# Substitutions in an antibody Fv against a Collinsella DUF2087 protein

The target was the DUF2087 domain-containing protein from Collinsella: MDELIDFKKRFLKNGELVSIPKKESYKRIMLLWAVSFFELNTSYTELQVNRVLSQLYPDYAVLRRYLVDYGFLLRDERGLKYEVNRDVHGIES

The starting Fv, with each chain numbered sequentially, was: VH: QITLKESGPTLVKPTQTLTLTCTFSGFSLSELRVAVSWIRQPPGKALEWLASIYSEIPPRYNPSLKSRLTVTKDTSKNQVVLTMTNMDPVDTATYYCAREKLYEFAYWGQGTLVTVSS VL: DIQMTQSPSSLSTSVGDRVTITCRASQDIDKGLAWYQQKPGKAPKLLIYDANILQSGVASRFSGSGSGTDFTFTISSLQPEDVATYFCQQLNSRTRTFGQGTKLEIK

Folding the sequences together gives this model.
């Protein structure tokens, strides 16, 4: 929780990401933050993923690539559907 | 059942501030990825998006009108309030609130006509 | 901002006819486009999203196609209740923009 608060202080302005962290620990916190804007157990098209992410960062394609590469979003073999990876996603209560 | 309803004055004088309230039911702004949006339509003209307010991020505004617009929410009352300053006769329009998800507007209020004249 | 241009601005045709309305975006929006129907004095109704996906409860005579910058909305067989103004909306950027509308009339 303290790490998330510190991430938001350093890397967000008006709820938007201003830069991609270089340090891996902050990068993973950024990705946990970004994936939290997706519903669990929900299938998304790439266009829908882009709409969620475009509210967070102007270069939403870079952010989408990180989410997939780090395993926070799962993409099917055709690249047509995305879903949250429940194994790595933190669930807020 | 999702419903939305606009309320507020139907007549404003030039230079006055318009305040409209959207009261909704069947969903909550505490739900993720859901917004309430304000969209207006001058008589016989196109729809114009004004603002969207979300649960998790700050409000977003139409850039051409941003200096005149403020949206606020009261999640416990299921209400969203639009304030638009310095009204002019060209701002005469039907004002709608709508539930937005992923930029789509599937649920709309009935709209309220606001006339700006002396 | 992404500008949306519709054509024609108005259209008069007969019951049973095929209706075609077009929408052009000022830049590539992939399939990020919605179509709305608005009857006089009523709020818009979402018919189609992502260029070609029918909203739940919408009649199958309505369809959409296209990607990139050029999009088409079709009513396969016009019914009397389809008299309305039809609008497109781009879904690709967070500044929501609408087409100016196409007024559809019978006869």
């Amino acid at each position: 929780m303290d790490e998330l608060i510190d991430f938001k202080k350093r890397f967000l302005k008006n709820g938007e990401l201003v830069s991609i962290p270089k340090k891996e620990s902050y990068k993973r916190i950024m990705l946990l933050w970004a994936v939290s804007f997706f519903e669990l157990n929900t299938s998304y098209t790439e266009l829908q993923v882009n709409r969620v992410l475009s509210q967070l960062y102007p270069d939403y394609a870079v952010l989408r690539r990180y989410l997939v590469d780090y395993g926070f979003l799962l993409r099917d073999e055709r690249g047509l559907k995305y879903e949250v990876n429940r194994d790595v996603h933190g669930i807020e209560s | 059942q999702i419903t939305l309803k606009e309320s507020g004055p139907t007549l404003v004088k030039p230079t006055q501030t318009l305040t409209l309230t959207c009261t909704f039911s069947g969903f909550s702004l505490s739900e993720l990825r859901v917004a309430v949006s304000w969209i207006r339509q001058p008589p016989g003209k196109a729809l114009e998006w004004l603002a969207s307010i979300y649960s998790e991020i700050p409000p977003r505004y139409n850039p051409s009108l941003k200096s005149r617009l403020t949206v606020t929410k009261d999640t416990s009352k299921n209400q969203v309030v639009l304030t638009m300053t310095n009204m002019d006769p060209v701002d005469t329009a039907t004002y709608y609130c709508a539930r937005e998800k992923l930029y789509e507007f599937a649920y709309w209020g009935q709209g309220t006509l606001v006339t700006v004249s002396s | 901002d992404i500008q949306m241009t519709q054509s024609p601005s108005s259209l008069s045709t007969s019951v049973g006819d095929r209706v075609t309305i077009t929408c052009r975006a000022s830049q590539d929006i992939d399939k990020g486009l919605a179509w709305y129907q608005q009857k006089p004095g009523k709020a818009p109704k979402l018919l189609i999203y992502d260029a070609n996906i029918l909203q739940s409860g919408v009649a199958s005579r309505f369809s959409g196609s296209g990607s990139g910058t050029d999009f088409t909305f079709t009513i396969s067989s016009l019914q009397p209740e389809d008299v309305a103004t039809y609008f497109c909306q781009q879904l690709n950027s967070r500044t929501r923009t609408f087409g100016q509308g196409t007024k559809l009339e019978i006869k």

All structures and binding effects described here were predicted by computation, and none was measured in a laboratory.

## Variant 1

The variant with heavy I57R, heavy L102Y and light K31F was predicted to bind far more weakly than its parent, the starting Fv. Heavy I57 had packed against target F37 and Q55, and heavy L102 against target Q48 and R51, while light K31 had only grazed target L47. No reliable pose emerged. A charge beside target F37 may have been costly, but no substitution was tested alone.

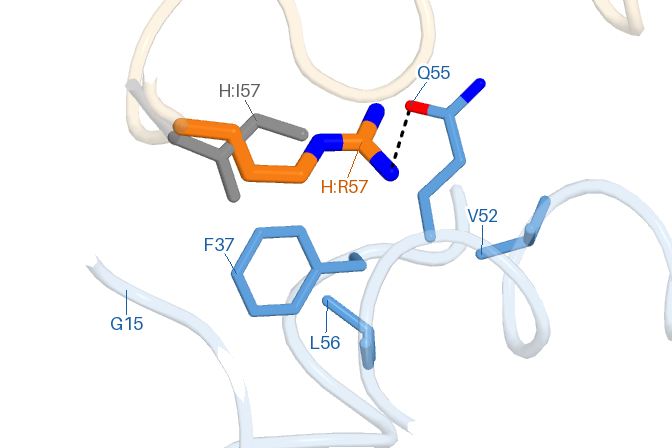
Heavy I57R, with the old side chain in gray, the new one in orange, and target residues including F37 and Q55 in blue. In every panel, a dashed line is a polar contact in that particular model; the discussion ignores those that don't recur across predictions.

## Variant 2

Introduced into the parent, heavy L32I, heavy E56T and light D30G severely compromised predicted affinity. Heavy E56 had rested on target F37 and light D30 on target L47, with heavy L32 skimming target S36 and E39. Glycine left no side chain to cover target L47, but the model could not place this variant with confidence, so the cause remained open.

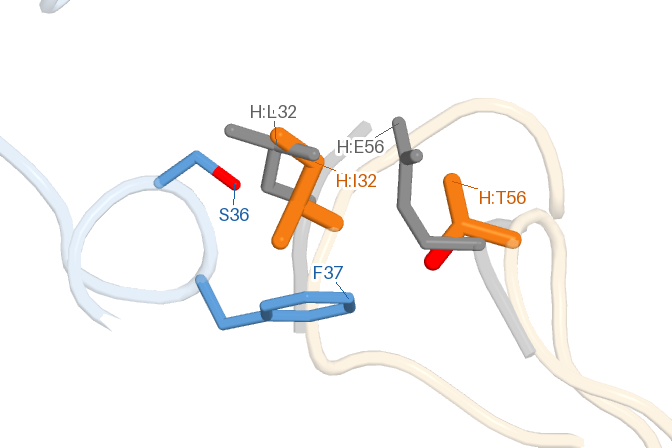
Heavy L32I and E56T beside target S36 and F37.

## Variant 3

Heavy E56R, L102F and Y103F together improved predicted affinity for the target, and this variant became the parent. Heavy E56 had simply packed against target F37. Arginine kept that contact and added hydrogen bonds to the side chain and backbone of target S36, plus a salt bridge to target E92.

Heavy F102 traded leucine's contacts with target Q48 and R51 for Y44, Q48 and V52, a partly hydrophobic patch that plausibly suited a ring. Heavy F103 still lay against target R51 and Q55, but lacked the tyrosine's hydrogen bonds to target S54 and Q55. Elsewhere, heavy L32 settled onto target F37 and light D50 onto target L47, while heavy R60 lost its hydrogen bond to the backbone of target N14.

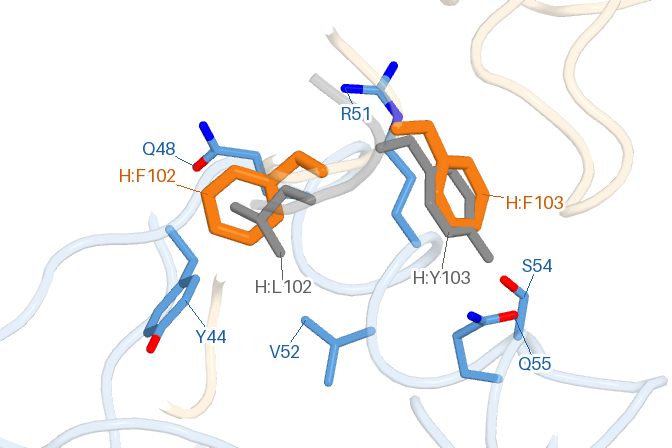
Heavy L102F and Y103F among target Y44, Q48, R51, V52, S54 and Q55.

## Variant 4

For heavy I57A, P58L and R60S with light R96S, the predicted outcome was a large loss against the parent. Heavy I57 had covered target F37 and Q55, and heavy P58 target N14 and G15. Heavy R60 had formed a salt bridge with target E16 and a hydrogen bond to the backbone of target Q55, a residue that light R96 merely brushed. With no dependable pose, the four effects could not be traced.

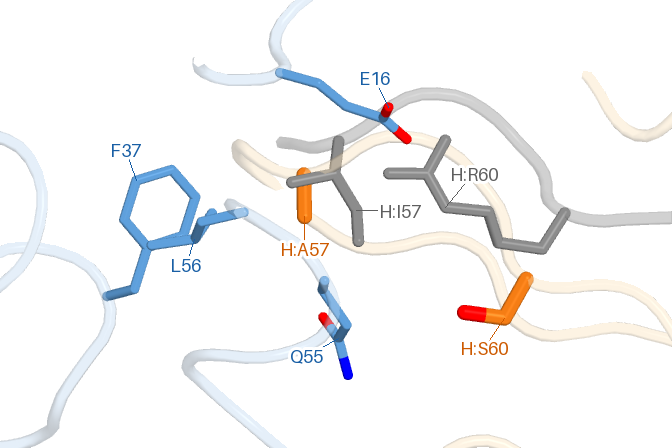
Heavy I57A and R60S near target E16, F37, Q55 and L56.

## Variant 5

Compared with the parent, the heavy I57P variant was predicted to bind more weakly. Proline met target F37 and Q55 just as isoleucine had. Heavy R60 lost its packing against target E16, but heavy Y54 gained packing on target Q55, and light R94 a hydrogen bond to the backbone of target S54. These contacts did not clearly explain the loss, though proline may have constrained the loop unfavorably.

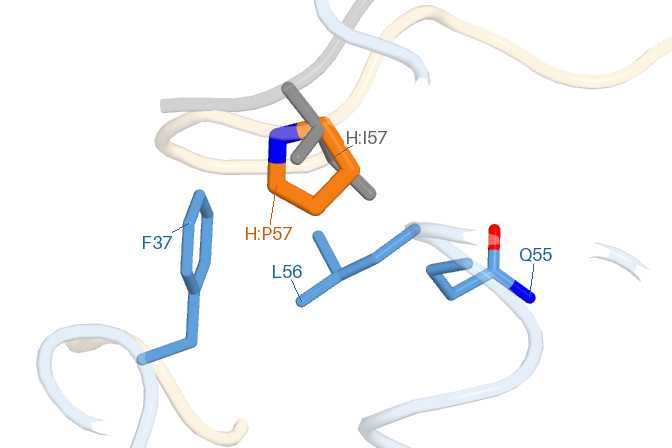
Heavy I57P beside target F37, Q55 and L56.

## Variant 6

Placing heavy L32T, R33K, Y54P and F103G in the parent gave a much lower computed affinity. Heavy T32 lost leucine's contact with target F37. Heavy K33 still touched target E39, but without arginine's salt bridge to it or packing on target Y44. Heavy P54 and G103 made no lasting contacts, giving up a hydrogen bond to target Q55 and packing on target R51 and Q55, respectively. These losses probably added up.

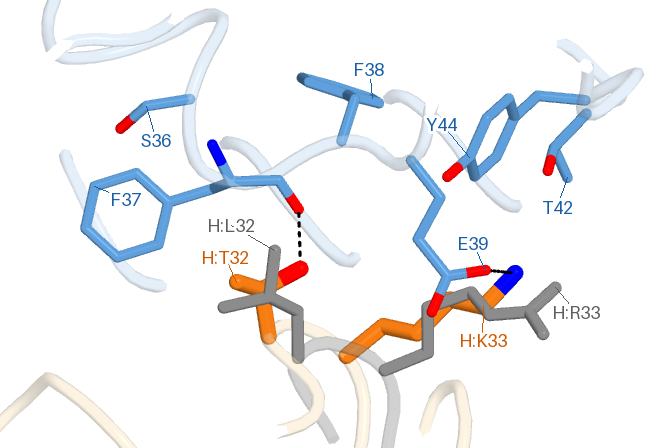
Heavy R33K and L32T near target F37, E39 and Y44.

## Variant 7

Heavy L32F and R33Y with light D30S and L91V weakened predicted affinity. Heavy F32 stayed on target F37, and light V91 kept both the packing and the backbone hydrogen bond to target R51. Heavy Y33 lay against target Y44 and V52 but lost the salt bridge to target E39, and light S30 scarcely reached target L47. New hydrogen bonds, from the heavy F102 backbone to target R51 and from light N92 to target Y60, apparently did not compensate.

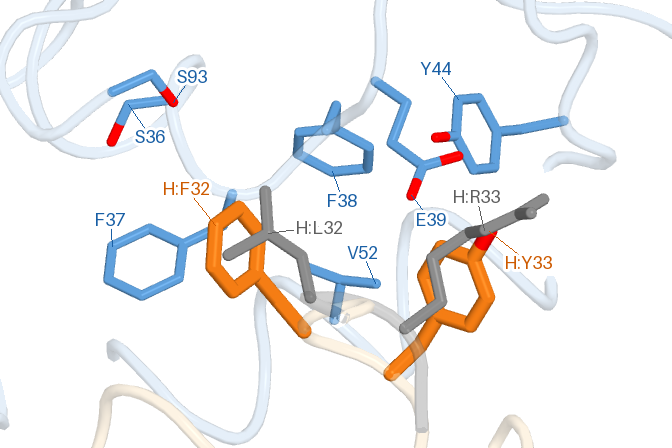
Heavy R33Y and L32F near target F37, E39, Y44 and V52.

## Variant 8

The modelled outcome for heavy F102H, relative to the parent, was a loss. Phenylalanine in this CDR-H3 position had spanned target Y44, Q48 and V52, whereas histidine retained only Q48. Light D50 also slipped off target L47. The smaller, more polar ring seemed a poorer match for this patch.

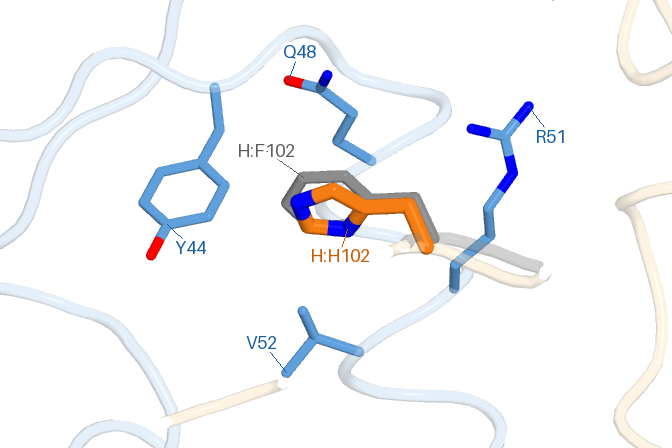
Heavy F102H among target Y44, Q48, R51 and V52.

## Variant 9

With heavy I57Q and F103M and light D30W and D50Q, the variant was predicted to bind far more weakly than the parent. Heavy I57 and F103 had together covered target F37, R51 and Q55, and both light aspartates had touched target L47. Neutral glutamine could not reproduce the salt bridge from light D50 to target R51. That may have contributed, but the new pose was too uncertain to tell.

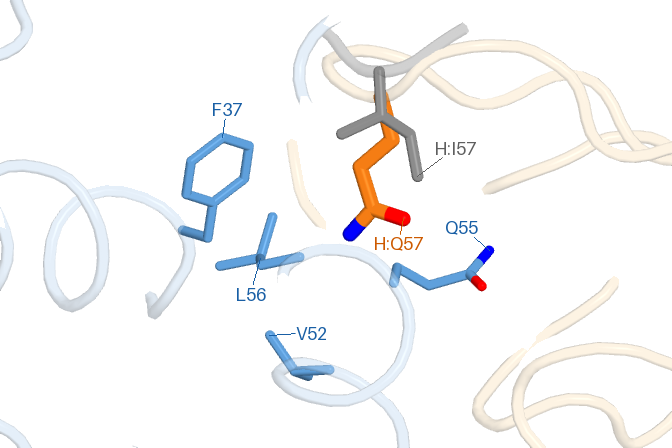
Heavy I57Q, laid onto the parent's pose, beside target F37, V52, Q55 and L56.

## Variant 10

Once heavy L32S, heavy R60S and light G32A were introduced, predicted affinity fell steeply. The serines replaced a hydrophobic partner for target F37 and a charged partner for target E16. Alanine added bulk where light G32 had lightly touched target L47 and R51. Any of these could have mattered, and there was no trustworthy model of the complex to distinguish them.

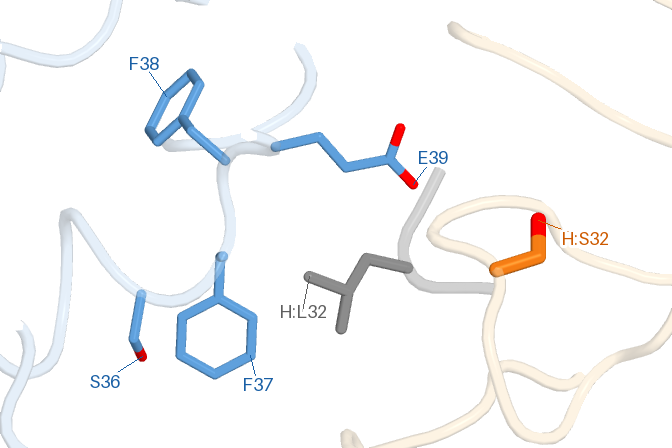
Heavy L32S, laid onto the parent's pose, beside target S36, F37, F38 and E39.

## Variant 11

Heavy Y54S weakened predicted affinity for the target. This CDR-H2 tyrosine had hydrogen-bonded to target Q55, while serine made no persistent contact. Packing between light D50 and target L47 also disappeared. Both side chains carry a hydroxyl, but serine was presumably too short to deliver it.

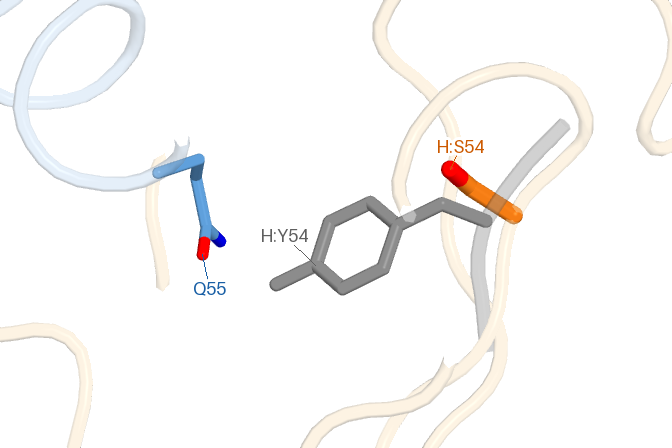
Heavy Y54S with target Q55.

## Variant 12

For heavy R60L with light G32D and L91R, the computed outcome was a large loss of binding. Heavy R60 had engaged target E16 and Q55, and light L91 had held target R51, with light G32 just alongside. No convincing pose was found. An arginine at light 91 might have repelled target R51, although the accompanying substitutions left that uncertain.

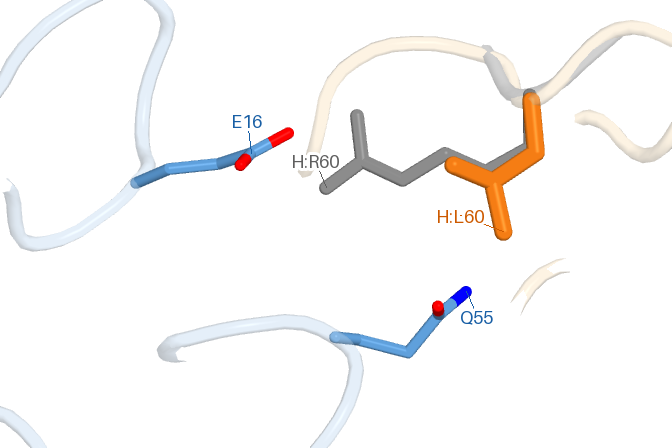
Heavy R60L, laid onto the parent's pose, near target E16 and Q55.

## Variant 13

The variant carrying heavy L32G, P58G and E104I was predicted to bind about as well as the parent, which was retained. The glycines gave up packing on target F37, N14 and G15, while heavy 104 only grazed target R51 before and after. Heavy R60 exchanged its hold on target E16 for a hydrogen bond to the target N14 backbone. Heavy Y54 went from hydrogen bonding to packing on target Q55, and light R94 bonded to the target S54 backbone. Gains and losses may have cancelled.

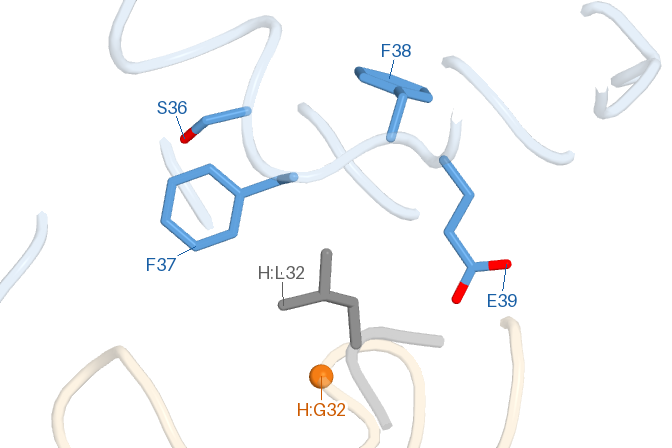
Heavy L32G beside target S36, F37, F38 and E39.

## Variant 14

Built into the parent, heavy R33G, heavy R56K and light D30E compromised predicted affinity. Glycine lost the contacts with target E39 and Y44, and light E30 only skimmed target L47 and N50. Heavy K56 still reached target F37 and the S36 backbone, but not the S36 side chain or E92, perhaps because lysine cannot span as many partners as arginine. Heavy R60 regained its hydrogen bond to the target N14 backbone.

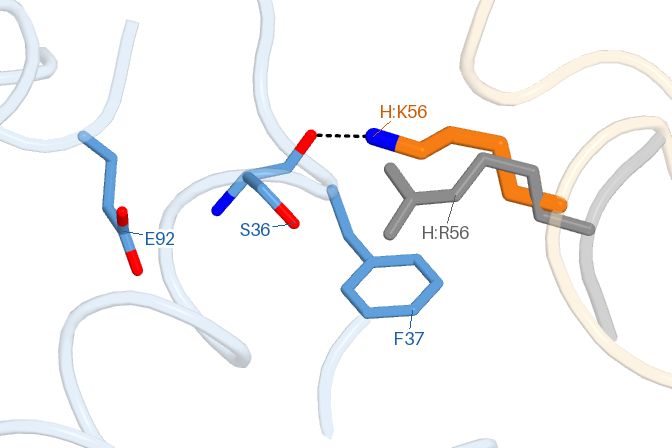
Heavy R56K with target S36, F37 and E92.

## Variant 15

Heavy R56G and F103L with light L91A and R96L greatly weakened predicted affinity. Heavy R56 had engaged target S36, F37 and E92, heavy F103 and light L91 had both pressed against target R51, and light R96 had brushed target Q55. All four side chains shrank, which probably removed too much contact surface, though no credible pose was available to check.

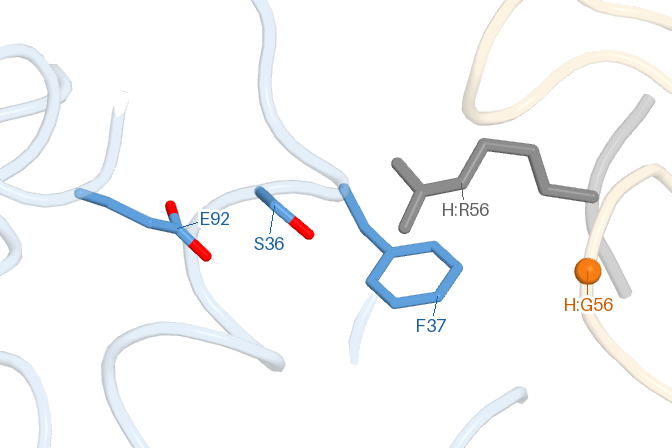
Heavy R56G with target S36, F37 and E92.

## Variant 16

The predicted outcome for heavy F102L, with the parent as the point of comparison, was a loss. Leucine returned to target Q48 and R51 and left target Y44 and V52, while light D50 lost its packing on target L47. This reversal isolated one substitution from variant 3, suggesting that phenylalanine had supplied at least part of that gain.

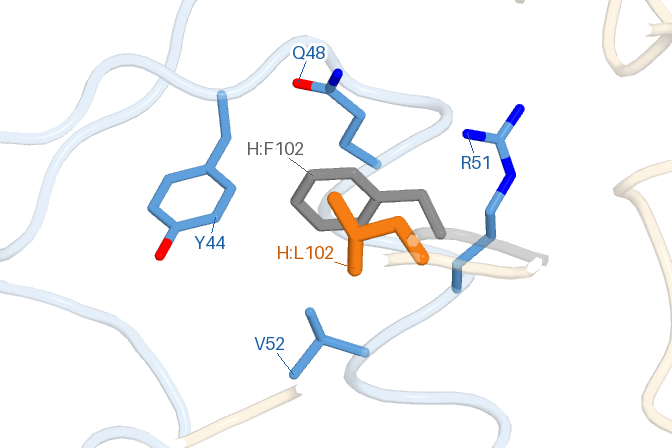
Heavy F102L among target Y44, Q48, R51 and V52.

## Variant 17

The heavy R33N variant was predicted to bind far more tightly than the parent, and replaced it. This CDR-H1 arginine had lain against target E39 and Y44, forming a salt bridge with the former. Asparagine instead hydrogen-bonded to the backbone of target F37, as arginine had in the starting Fv. A short amide may have secured that bond at less cost in flexibility and desolvation, outweighing the lost salt bridge.

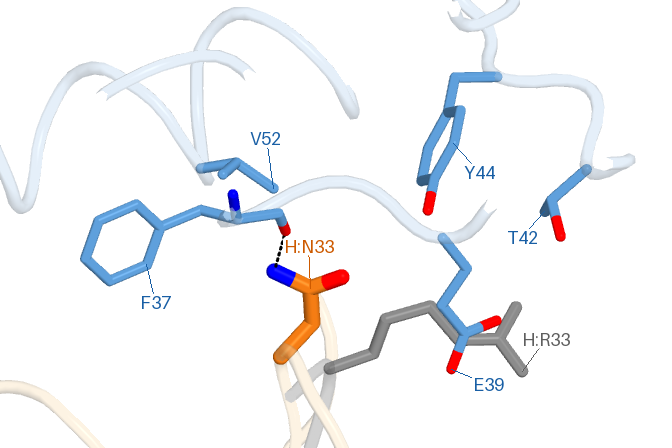
Heavy R33N near target F37, E39 and Y44.

## Variant 18

Introduced into the new parent, heavy I57Y, P58A, R60Y and E104I improved predicted affinity, and all four were kept. Heavy Y57 preserved isoleucine's packing on target F37 and Q55 and extended it to target L56, while light R94 gained packing on target Q55.

The other three substitutions shed contacts. Heavy A58 only grazed target N14 and E16, heavy Y60 lost arginine's hold on target E16 and Q55, and heavy I104 gave up the salt bridge that glutamate made to target R51 in this parent. The broader aromatic surface at heavy 57 may have offset those losses, but it was never tested alone.

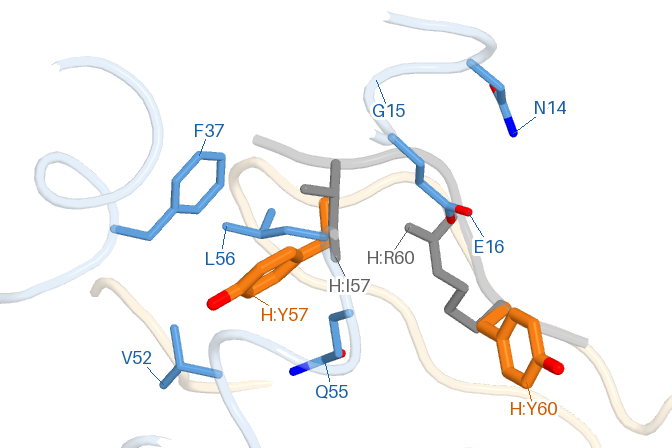
Heavy I57Y and R60Y near target E16, F37, Q55 and L56.

## The final design

Variant 18 was the best overall, and was predicted to bind far better than the starting Fv. It carried heavy R33N, E56R, I57Y, P58A, R60Y, L102F, Y103F and E104I, with the light chain unchanged.

Its sequence was: VH: QITLKESGPTLVKPTQTLTLTCTFSGFSLSELNVAVSWIRQPPGKALEWLASIYSRYAPYYNPSLKSRLTVTKDTSKNQVVLTMTNMDPVDTATYYCAREKFFIFAYWGQGTLVTVSS VL: DIQMTQSPSSLSTSVGDRVTITCRASQDIDKGLAWYQQKPGKAPKLLIYDANILQSGVASRFSGSGSGTDFTFTISSLQPEDVATYFCQQLNSRTRTFGQGTKLEIK

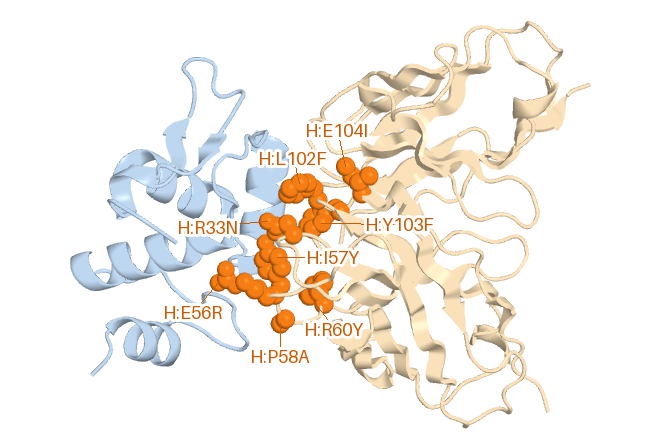
The final complex, with the target in pale blue, the binder in pale orange, and side chains that differ from the start as orange spheres.

## What the predictions favored

Around target S36 and F37, the predictions favored backbone hydrogen bonds surrounded by packing. Asparagine at heavy 33 gave the clearest gain. Arginine at heavy 56 bonded to target S36 and joined heavy L32 and Y57 in covering target F37.

Along target Y44 to L56, they favored aromatic side chains: phenylalanine at heavy 102 for target Y44 and V52, tyrosine at heavy 54 to reach target Q55, and, with less direct evidence, rings at heavy 57 and 103. The light chain supplied D30 against target L47, D50 and L91 against target R51, and R94 as a countercharge to target E16.

The substitutions to avoid were histidine or leucine at heavy 102, serine at heavy 54 and proline at heavy 57, each of which lowered predicted affinity on its own. Shrinking several contact residues at once usually fared badly too. Salt bridges from heavy 33, 60 and 104 were dispensable, as the best predicted binder had none of them.